Side-chain replacements in a minibinder against a DUF3455 protein

The surface covered by the binder was a patch of β-strands and adjoining loops on a DUF3455 domain-containing protein from Burkholderiaceae. It offered leucine and tyrosine side chains to lie against, next to a strand with backbone available for hydrogen bonding. All structures and binding outcomes here were computed, and none was measured experimentally.

Target sequence: MTLTASGVQNYSCEFDAQHQLGWVFKSPLATLYDASGHATVRHGAGPSWETEDGSRIVGHVLAQQPSETRASIPQLLLETHSTAGSGPLSAVRYVQRLHTVGGLAPTAPCSTEHQAGSSPYLADYVFYR

Starting binder, 63 residues: QSEDEEEILRLLLEMKRRGGPVTFADDFSPDGREMYEAMVEDGAETEAERRAVVARLRRRLAR

Folding the sequences together gives this model.
């Protein structure tokens, strides 16, 4: 099952180990659409994927690969497990993020600890059982 | 468990065929990395070839 995502990658301005401020990735917030353009999955922190019917999975990254598009977040392979409900996502064990566009940290440097930043992104998510 | 490992390796090899280098998460299994690298080195393209690599390495790792 392949869904198209439109959303943002959220960042926060944080000190690193050298006491310098920089953008740190925090969470996605995206809506995933089917081929007919219907919103079917919400994608958020965890990373998580959740249907309106209440099935929910959480993943962890196994591997990544550069995007086919310059200045874009990497393509990913994730392993997932169900955390709630019974529905379309319940048997999903792997998710790929493919064809990523955008989503890198804002190009303007951040200057205030905990300052929020968001970057729009597009991707295809492929769900495997 | 071995079916999960075979599927992960299949998906990783698919990623490699599509484009640039595959980079593993820091906590990715060392045995899984070794299996992937062996499959790439041997040019394993079929399911039977991938299973042969896995079986060879499992015998070595189980000693």

The binder's first helix laid E7, I8, L11 and L12 across the patch formed by target L62, L77, Y94 and Y128. Near one end of that helix, D4 made a salt bridge with target R93; toward the other, M15 hydrogen-bonded to target Q65. The following binder loop ran along the strand, with T23 and A25 pairing backbone to backbone with target Q64 and L62. Each mutant was made from the running best, initially this design, and judged against it.

1. Replacing E with M at position 7 and V with I at position 22 was predicted to boost binding greatly. In the first helix, M7 lay against target Y94 as the glutamate had, but without a charge. In the loop, I22 rested on target Q65, which valine had only grazed. Binder D4 gained a hydrogen bond to target Y94, and M15 traded contact with target Q64 and L77 for L76. Better nonpolar packing may explain the gain, though neither replacement was tested alone. This mutant became the running best.

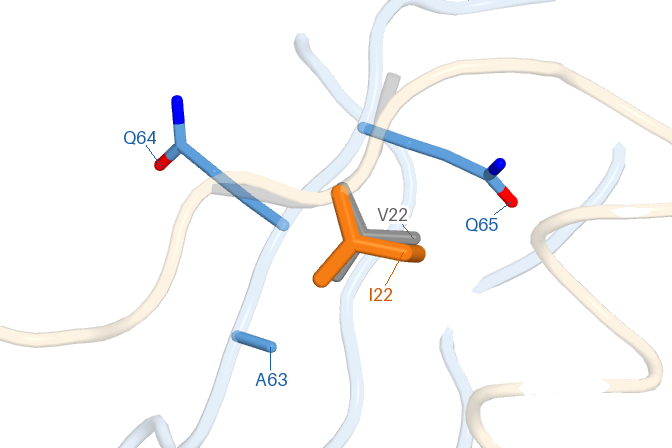
V to I at position 22, with the old side chain in gray, the new one in orange, and target A63, Q64 and Q65 in blue. The close-ups each come from a single predicted structure, whose polar contacts are dashed; the description keeps to bonds found in a majority of the models.

2. The mutant with D to V at position 4 and L to F at position 11 was strongly disfavored by the calculation. D4 had hydrogen-bonded to target Y94, and L11 had nestled among target L77, Y94 and Y128. The mutant could not be placed reliably, so a lost hydrogen bond and an oversized ring were only possible causes.

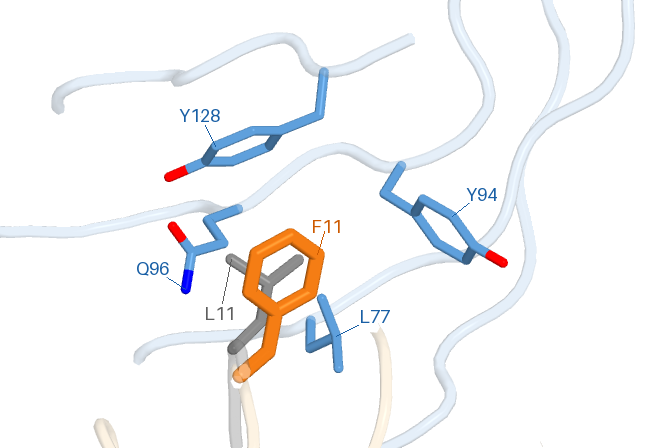
L to F at position 11, among target L77, Y94, Q96 and Y128.

3. With G to M at position 32, the design was predicted to bind better. Neither residue, in the second helix, kept any regular contact with the target, so the interface gave no explanation. Methionine suits a helix better than glycine and may have steadied the fold. The replacement was carried forward.

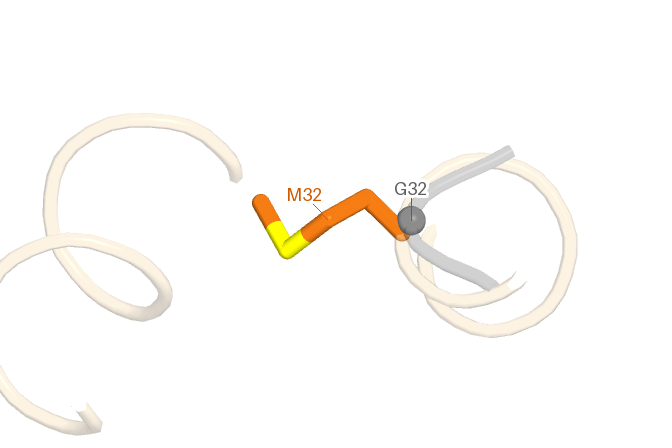
G to M at position 32, with no target residue close enough to draw.

4. T to R at position 23 was predicted to be neutral. This loop residue kept its backbone pairing with target Q64, and the arginine also leaned against that glutamine. The useful interaction here probably belonged to the main chain, which either residue could supply. The running best kept its threonine.

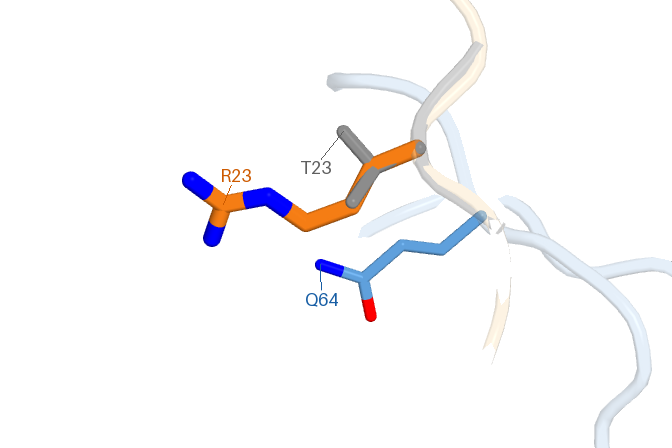
T to R at position 23, beside target Q64.

5. The mutant carrying M to G at position 39 underperformed in silico and was set aside. Neither residue engaged the target from this site in the second helix, although binder F24 gained contact with target A63 and M15 lost it with target L76. Glycine may have loosened the helix or its packing in this background, but the contacts did not settle the matter.

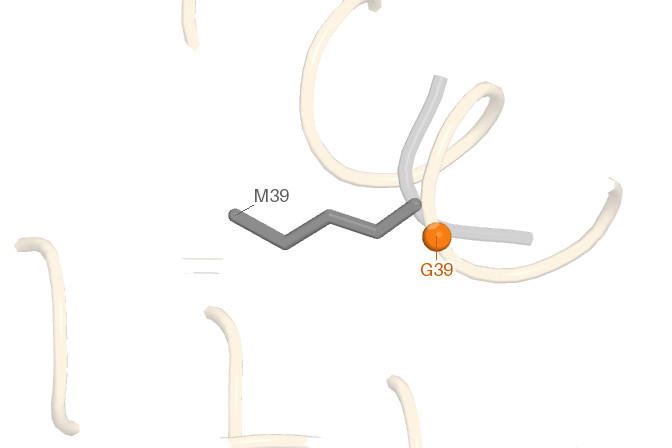
M to G at position 39, with no target residue in drawing range.

6. L to K at position 12 was predicted to diminish binding sharply. The leucine had reached from the first helix to target L77, and with lysine no dependable arrangement of the complex emerged. A charged group was probably a poor partner for that hydrophobic side chain.

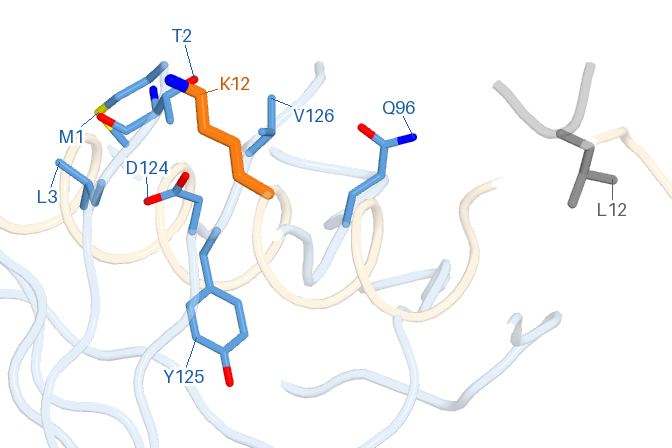
L to K at position 12, overlaid on the earlier design's pose, with target residues including L3, Q96, Y125 and V126.

7. Together, L to N at position 11 and P to H at position 21 were predicted to be highly deleterious. L11 had sat among target L77, Y94 and Y128, and P21 in the loop had touched target P66; where the new residues lay was uncertain. A polar amide in a hydrophobic site, the loss of proline's rigidity, or both could have been responsible.

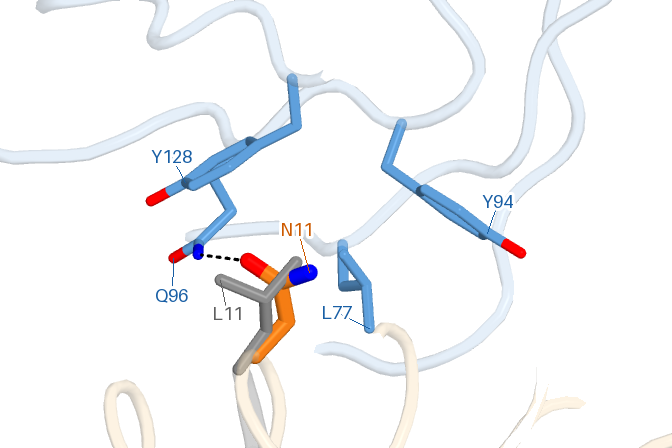
L to N at position 11, with target L77, Y94, Q96 and Y128.

8. M to G at position 39, now joined by L to V at position 57, was favored by the calculation. Neither position held a lasting contact with the target, and the shifts at binder F24 and M15 were those seen in mutant 5. The two mutants differed only by V57 in the third helix, so valine made the difference in the presence of G39, perhaps by altering how the binder's helices fitted together. Both replacements entered the running best.

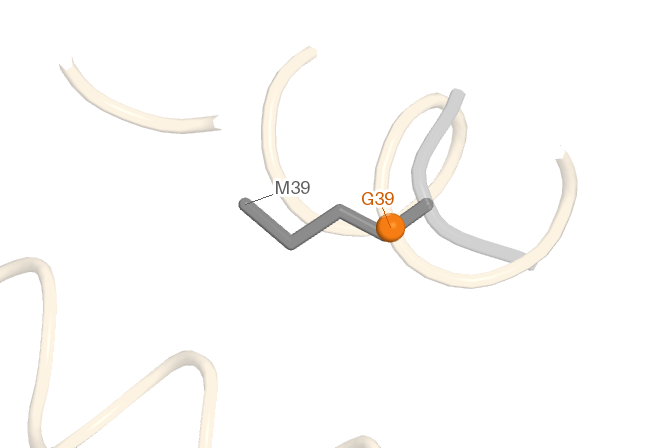
M to G at position 39, with no target residue near enough to appear.

9. With M to L at position 15 and D to Y at position 27, the design was predicted to bind far worse. M15 had lain against target Q65 and made a backbone hydrogen bond to it, while D27 in the loop had hydrogen-bonded to target H60. The mutant had no trustworthy placement, and disruption at either end of the target strand was plausible.

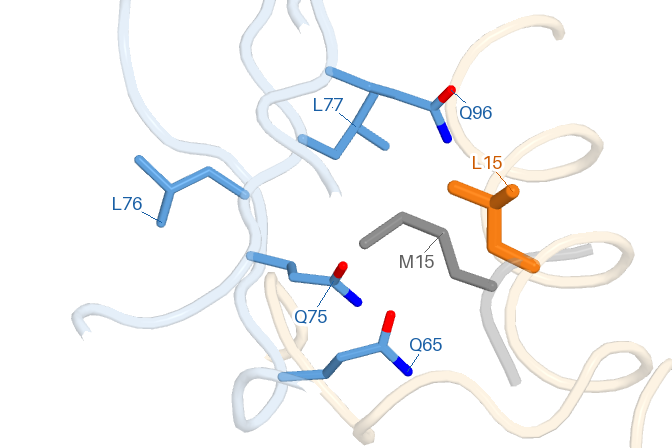
M to L at position 15, overlaid on the earlier design's pose, near target Q65, Q75, L76, L77 and Q96.

10. The combination of D to F at position 4 and M to L at position 15 underperformed by a wide margin in silico. F4 lay against target R93, and the hydrogen bond to target Y94 was gone, whereas L15 preserved methionine's interactions with target Q65. Binder R18 gained contact with target L98, but I8, I22 and D27 parted from target L62, Q65 and H60, respectively. The interface seemed to have loosened broadly, and the blame could not be divided between the replacements.

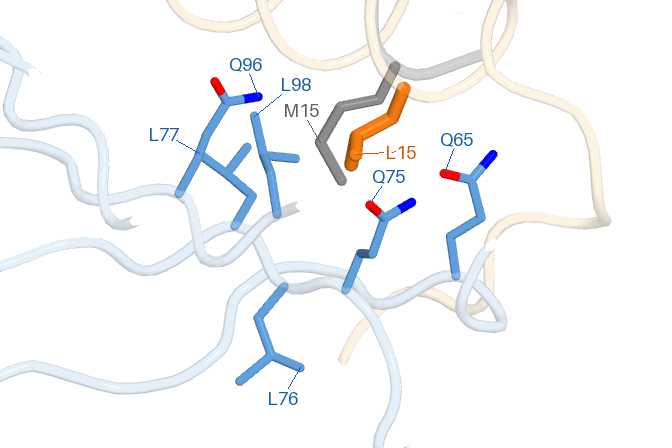
M to L at position 15, with target Q65, Q75, L76, L77, Q96 and L98.

11. The calculation heavily disfavored M to N at position 15 paired with G to L at position 20. Both original residues had made backbone hydrogen bonds to target Q65, and the mutant's position on the target was unresolved. Asparagine lacks methionine's nonpolar reach, and leucine may have resisted a loop shape that glycine allowed.

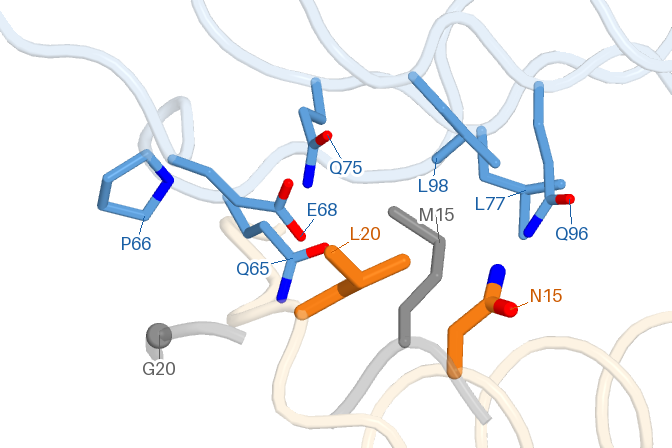
M to N at position 15 and G to L at position 20, overlaid on the earlier design's pose, near target residues including Q65, P66, E68 and L77.

12. L to S at position 11 with T to S at position 23 was predicted to diminish binding greatly. S23 kept the backbone pairing with target Q64, but S11 exchanged leucine's hydrophobic contacts for a hydrogen bond to target Q96. The helix also changed partners: D4 and M7 left target Y94 for target R129 and Y128, respectively, and I8 moved from target L62 to L77. This suggested that a small polar residue at position 11 could not seat the helix, although that replacement was not isolated.

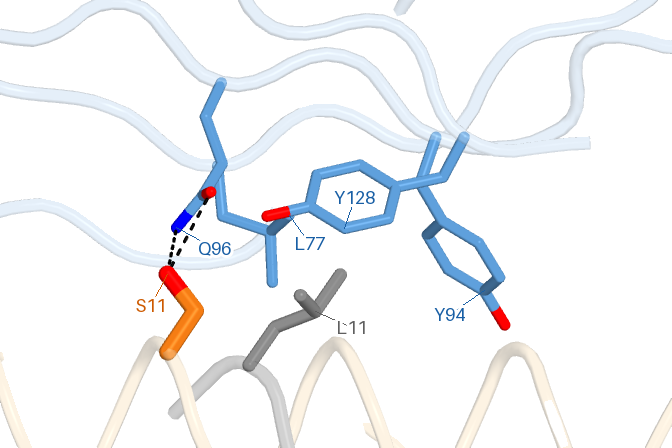
L to S at position 11, facing target L77, Y94, Q96 and Y128.

13. F to V at position 24 left predicted binding about the same. The phenylalanine had rested on target A63, while valine only brushed target L62 and A63. The ring's contact apparently added little to the loop's hold, and the running best was unchanged.

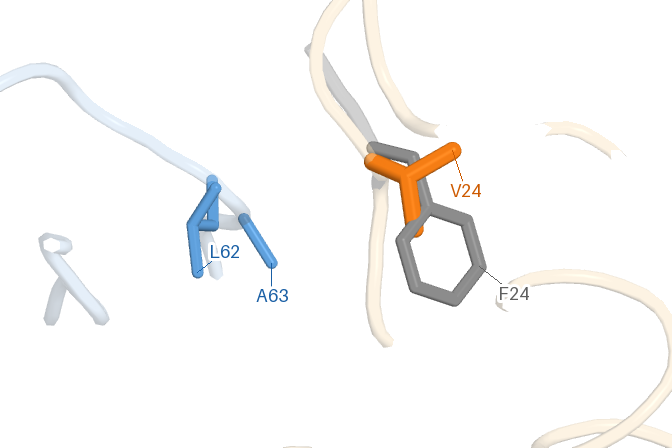
F to V at position 24, next to target L62 and A63.

14. The mutant with D to E at position 4 and F to Y at position 28 was predicted to bind worse. In the loop, Y28 met target L62 as phenylalanine had. E4 gave up the hydrogen bond to target Y94 for a salt bridge with target R93, but also approached the like charge of target E79, and binder D27 lost its bond to target H60. Repulsion may have offset the salt bridge, though the added hydroxyl at position 28 could also have contributed.

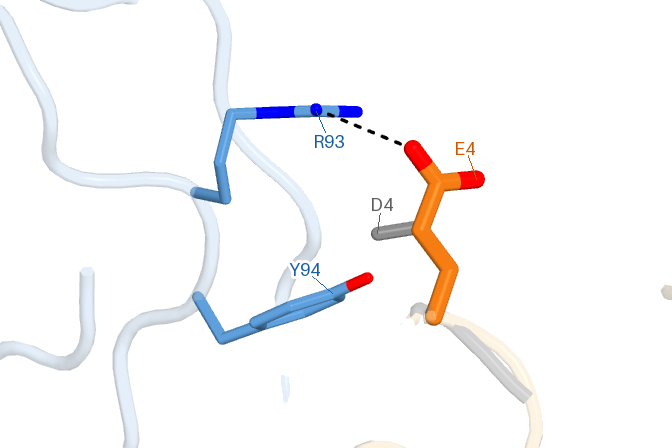
D to E at position 4, near target R93 and Y94.

15. On its own, D to V at position 4 was predicted to be severely deleterious. Valine still touched target Y94, but its side chain could not hydrogen-bond to it, and the bond from binder D27 to target H60 also disappeared. Nonpolar contact seemed a poor substitute for aspartate's polar interaction, which may partly account for mutants 2 and 10 as well.

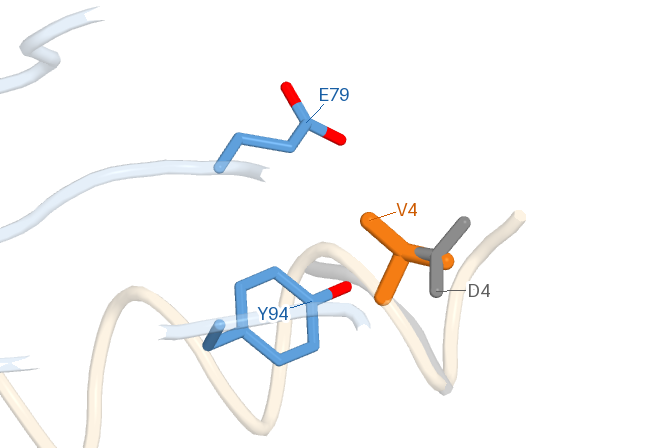
D to V at position 4, near target E79 and Y94.

16. L to K at position 11 was strongly disfavored by the calculation. Lysine lay along target Q96 and Y128 and hydrogen-bonded to the latter, but no longer met target L77 or Y94. Binder D4 lost its bond to target Y94, while I8 and P21 drew away from target L62 and P66. As with serine, a new hydrogen bond apparently could not repay the loss of leucine's hydrophobic fit.

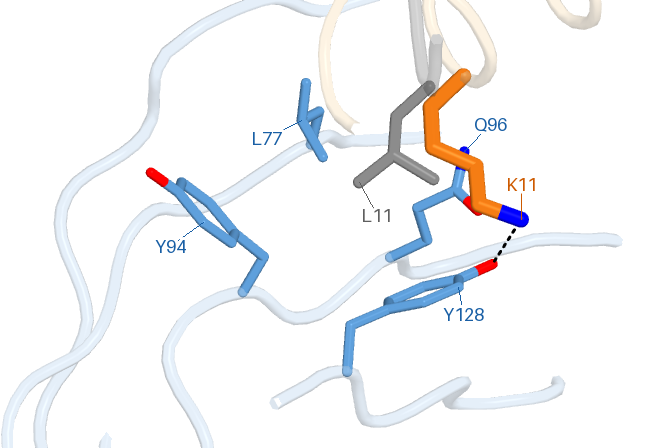
L to K at position 11, amid target L77, Y94, Q96 and Y128.

17. E to D at position 14 together with D to E at position 42 made no appreciable difference in silico, and neither was retained. These sites, in the first and second helices, kept their charge and had no persistent target partner. Binder M15 regained contact with target L76, while D27 lost its hydrogen bond to target H60.

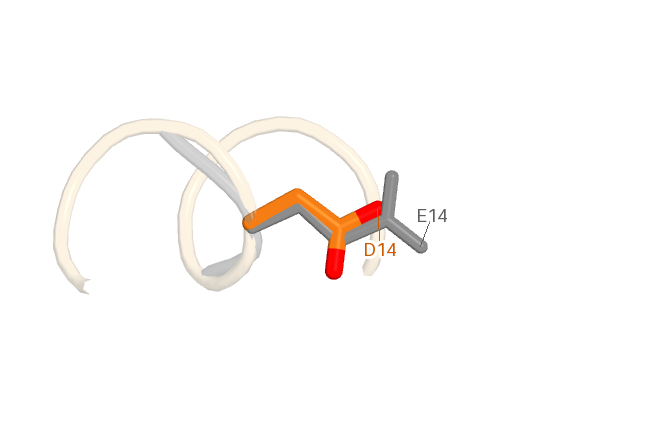
E to D at position 14, with no target residue close enough to show.

18. D to E at position 42 combined with A to E at position 48 was predicted to be neutral, leaving the running best in place. Neither site, in the second and third helices, engaged the target before or after. The bond from binder D27 to target H60 again vanished without evident cost, so its loss probably did not explain mutants 10, 14 and 15.

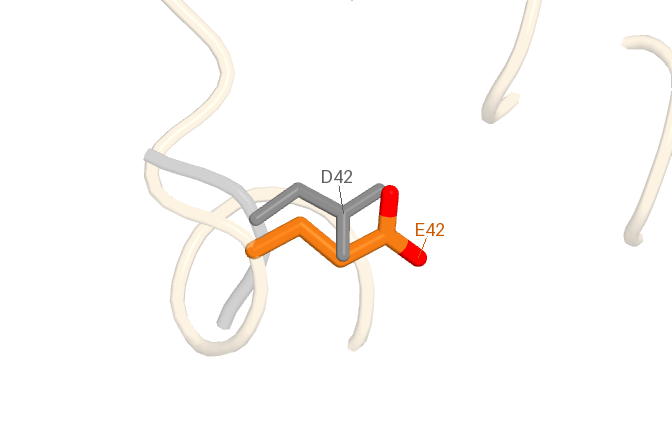
D to E at position 42, with no target residue near enough to include.

The best design overall was mutant 8, which was predicted to bind far better than the start and had a confidently modelled interface. It carried E to M at position 7, V to I at position 22, G to M at position 32, M to G at position 39 and L to V at position 57.

Final binder: QSEDEEMILRLLLEMKRRGGPITFADDFSPDMREMYEAGVEDGAETEAERRAVVARVRRRLAR

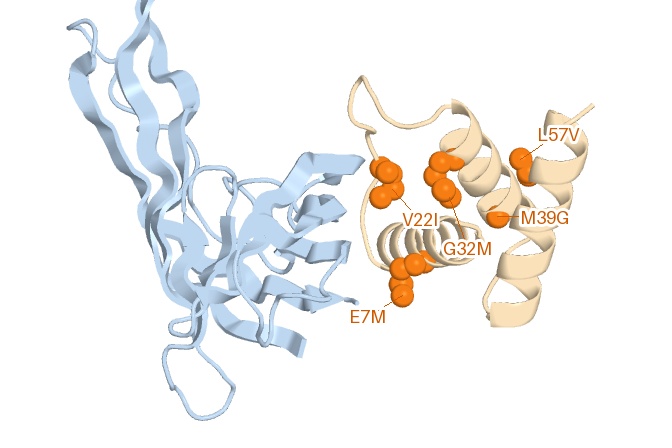
The whole final complex, with the target in pale blue, the binder in pale orange and the side chains that differ from the start as orange spheres.

Taken together, the predictions favored a binder with a hydrophobic helical face over target L62, L77, Y94 and Y128. Leucine was preferred at binder positions 11 and 12, with M7 and I8 alongside. Lysine at either leucine was very costly, as were the double mutants with phenylalanine, asparagine or serine at position 11. At position 4, the calculation preferred a short aspartate hydrogen-bonded to target Y94 over every mutant with a hydrophobic or longer acidic side chain there. It also favored keeping M15, G20 and P21 near target Q65 and P66, and F28 against target L62, although these were changed only in double mutants.

Along the target strand, the favored designs paired the backbone of binder positions 23 and 25 with target Q64 and L62, with some side-chain freedom at positions 23 and 24. The nonpolar I22 and M7 were favored as a pair. Away from the interface, the predictions favored methionine at position 32, and glycine at position 39 only with valine at position 57. Above all, they argued against putting charged or polar groups in the hydrophobic center of the helical face, or a nonpolar group in place of the aspartate at its edge.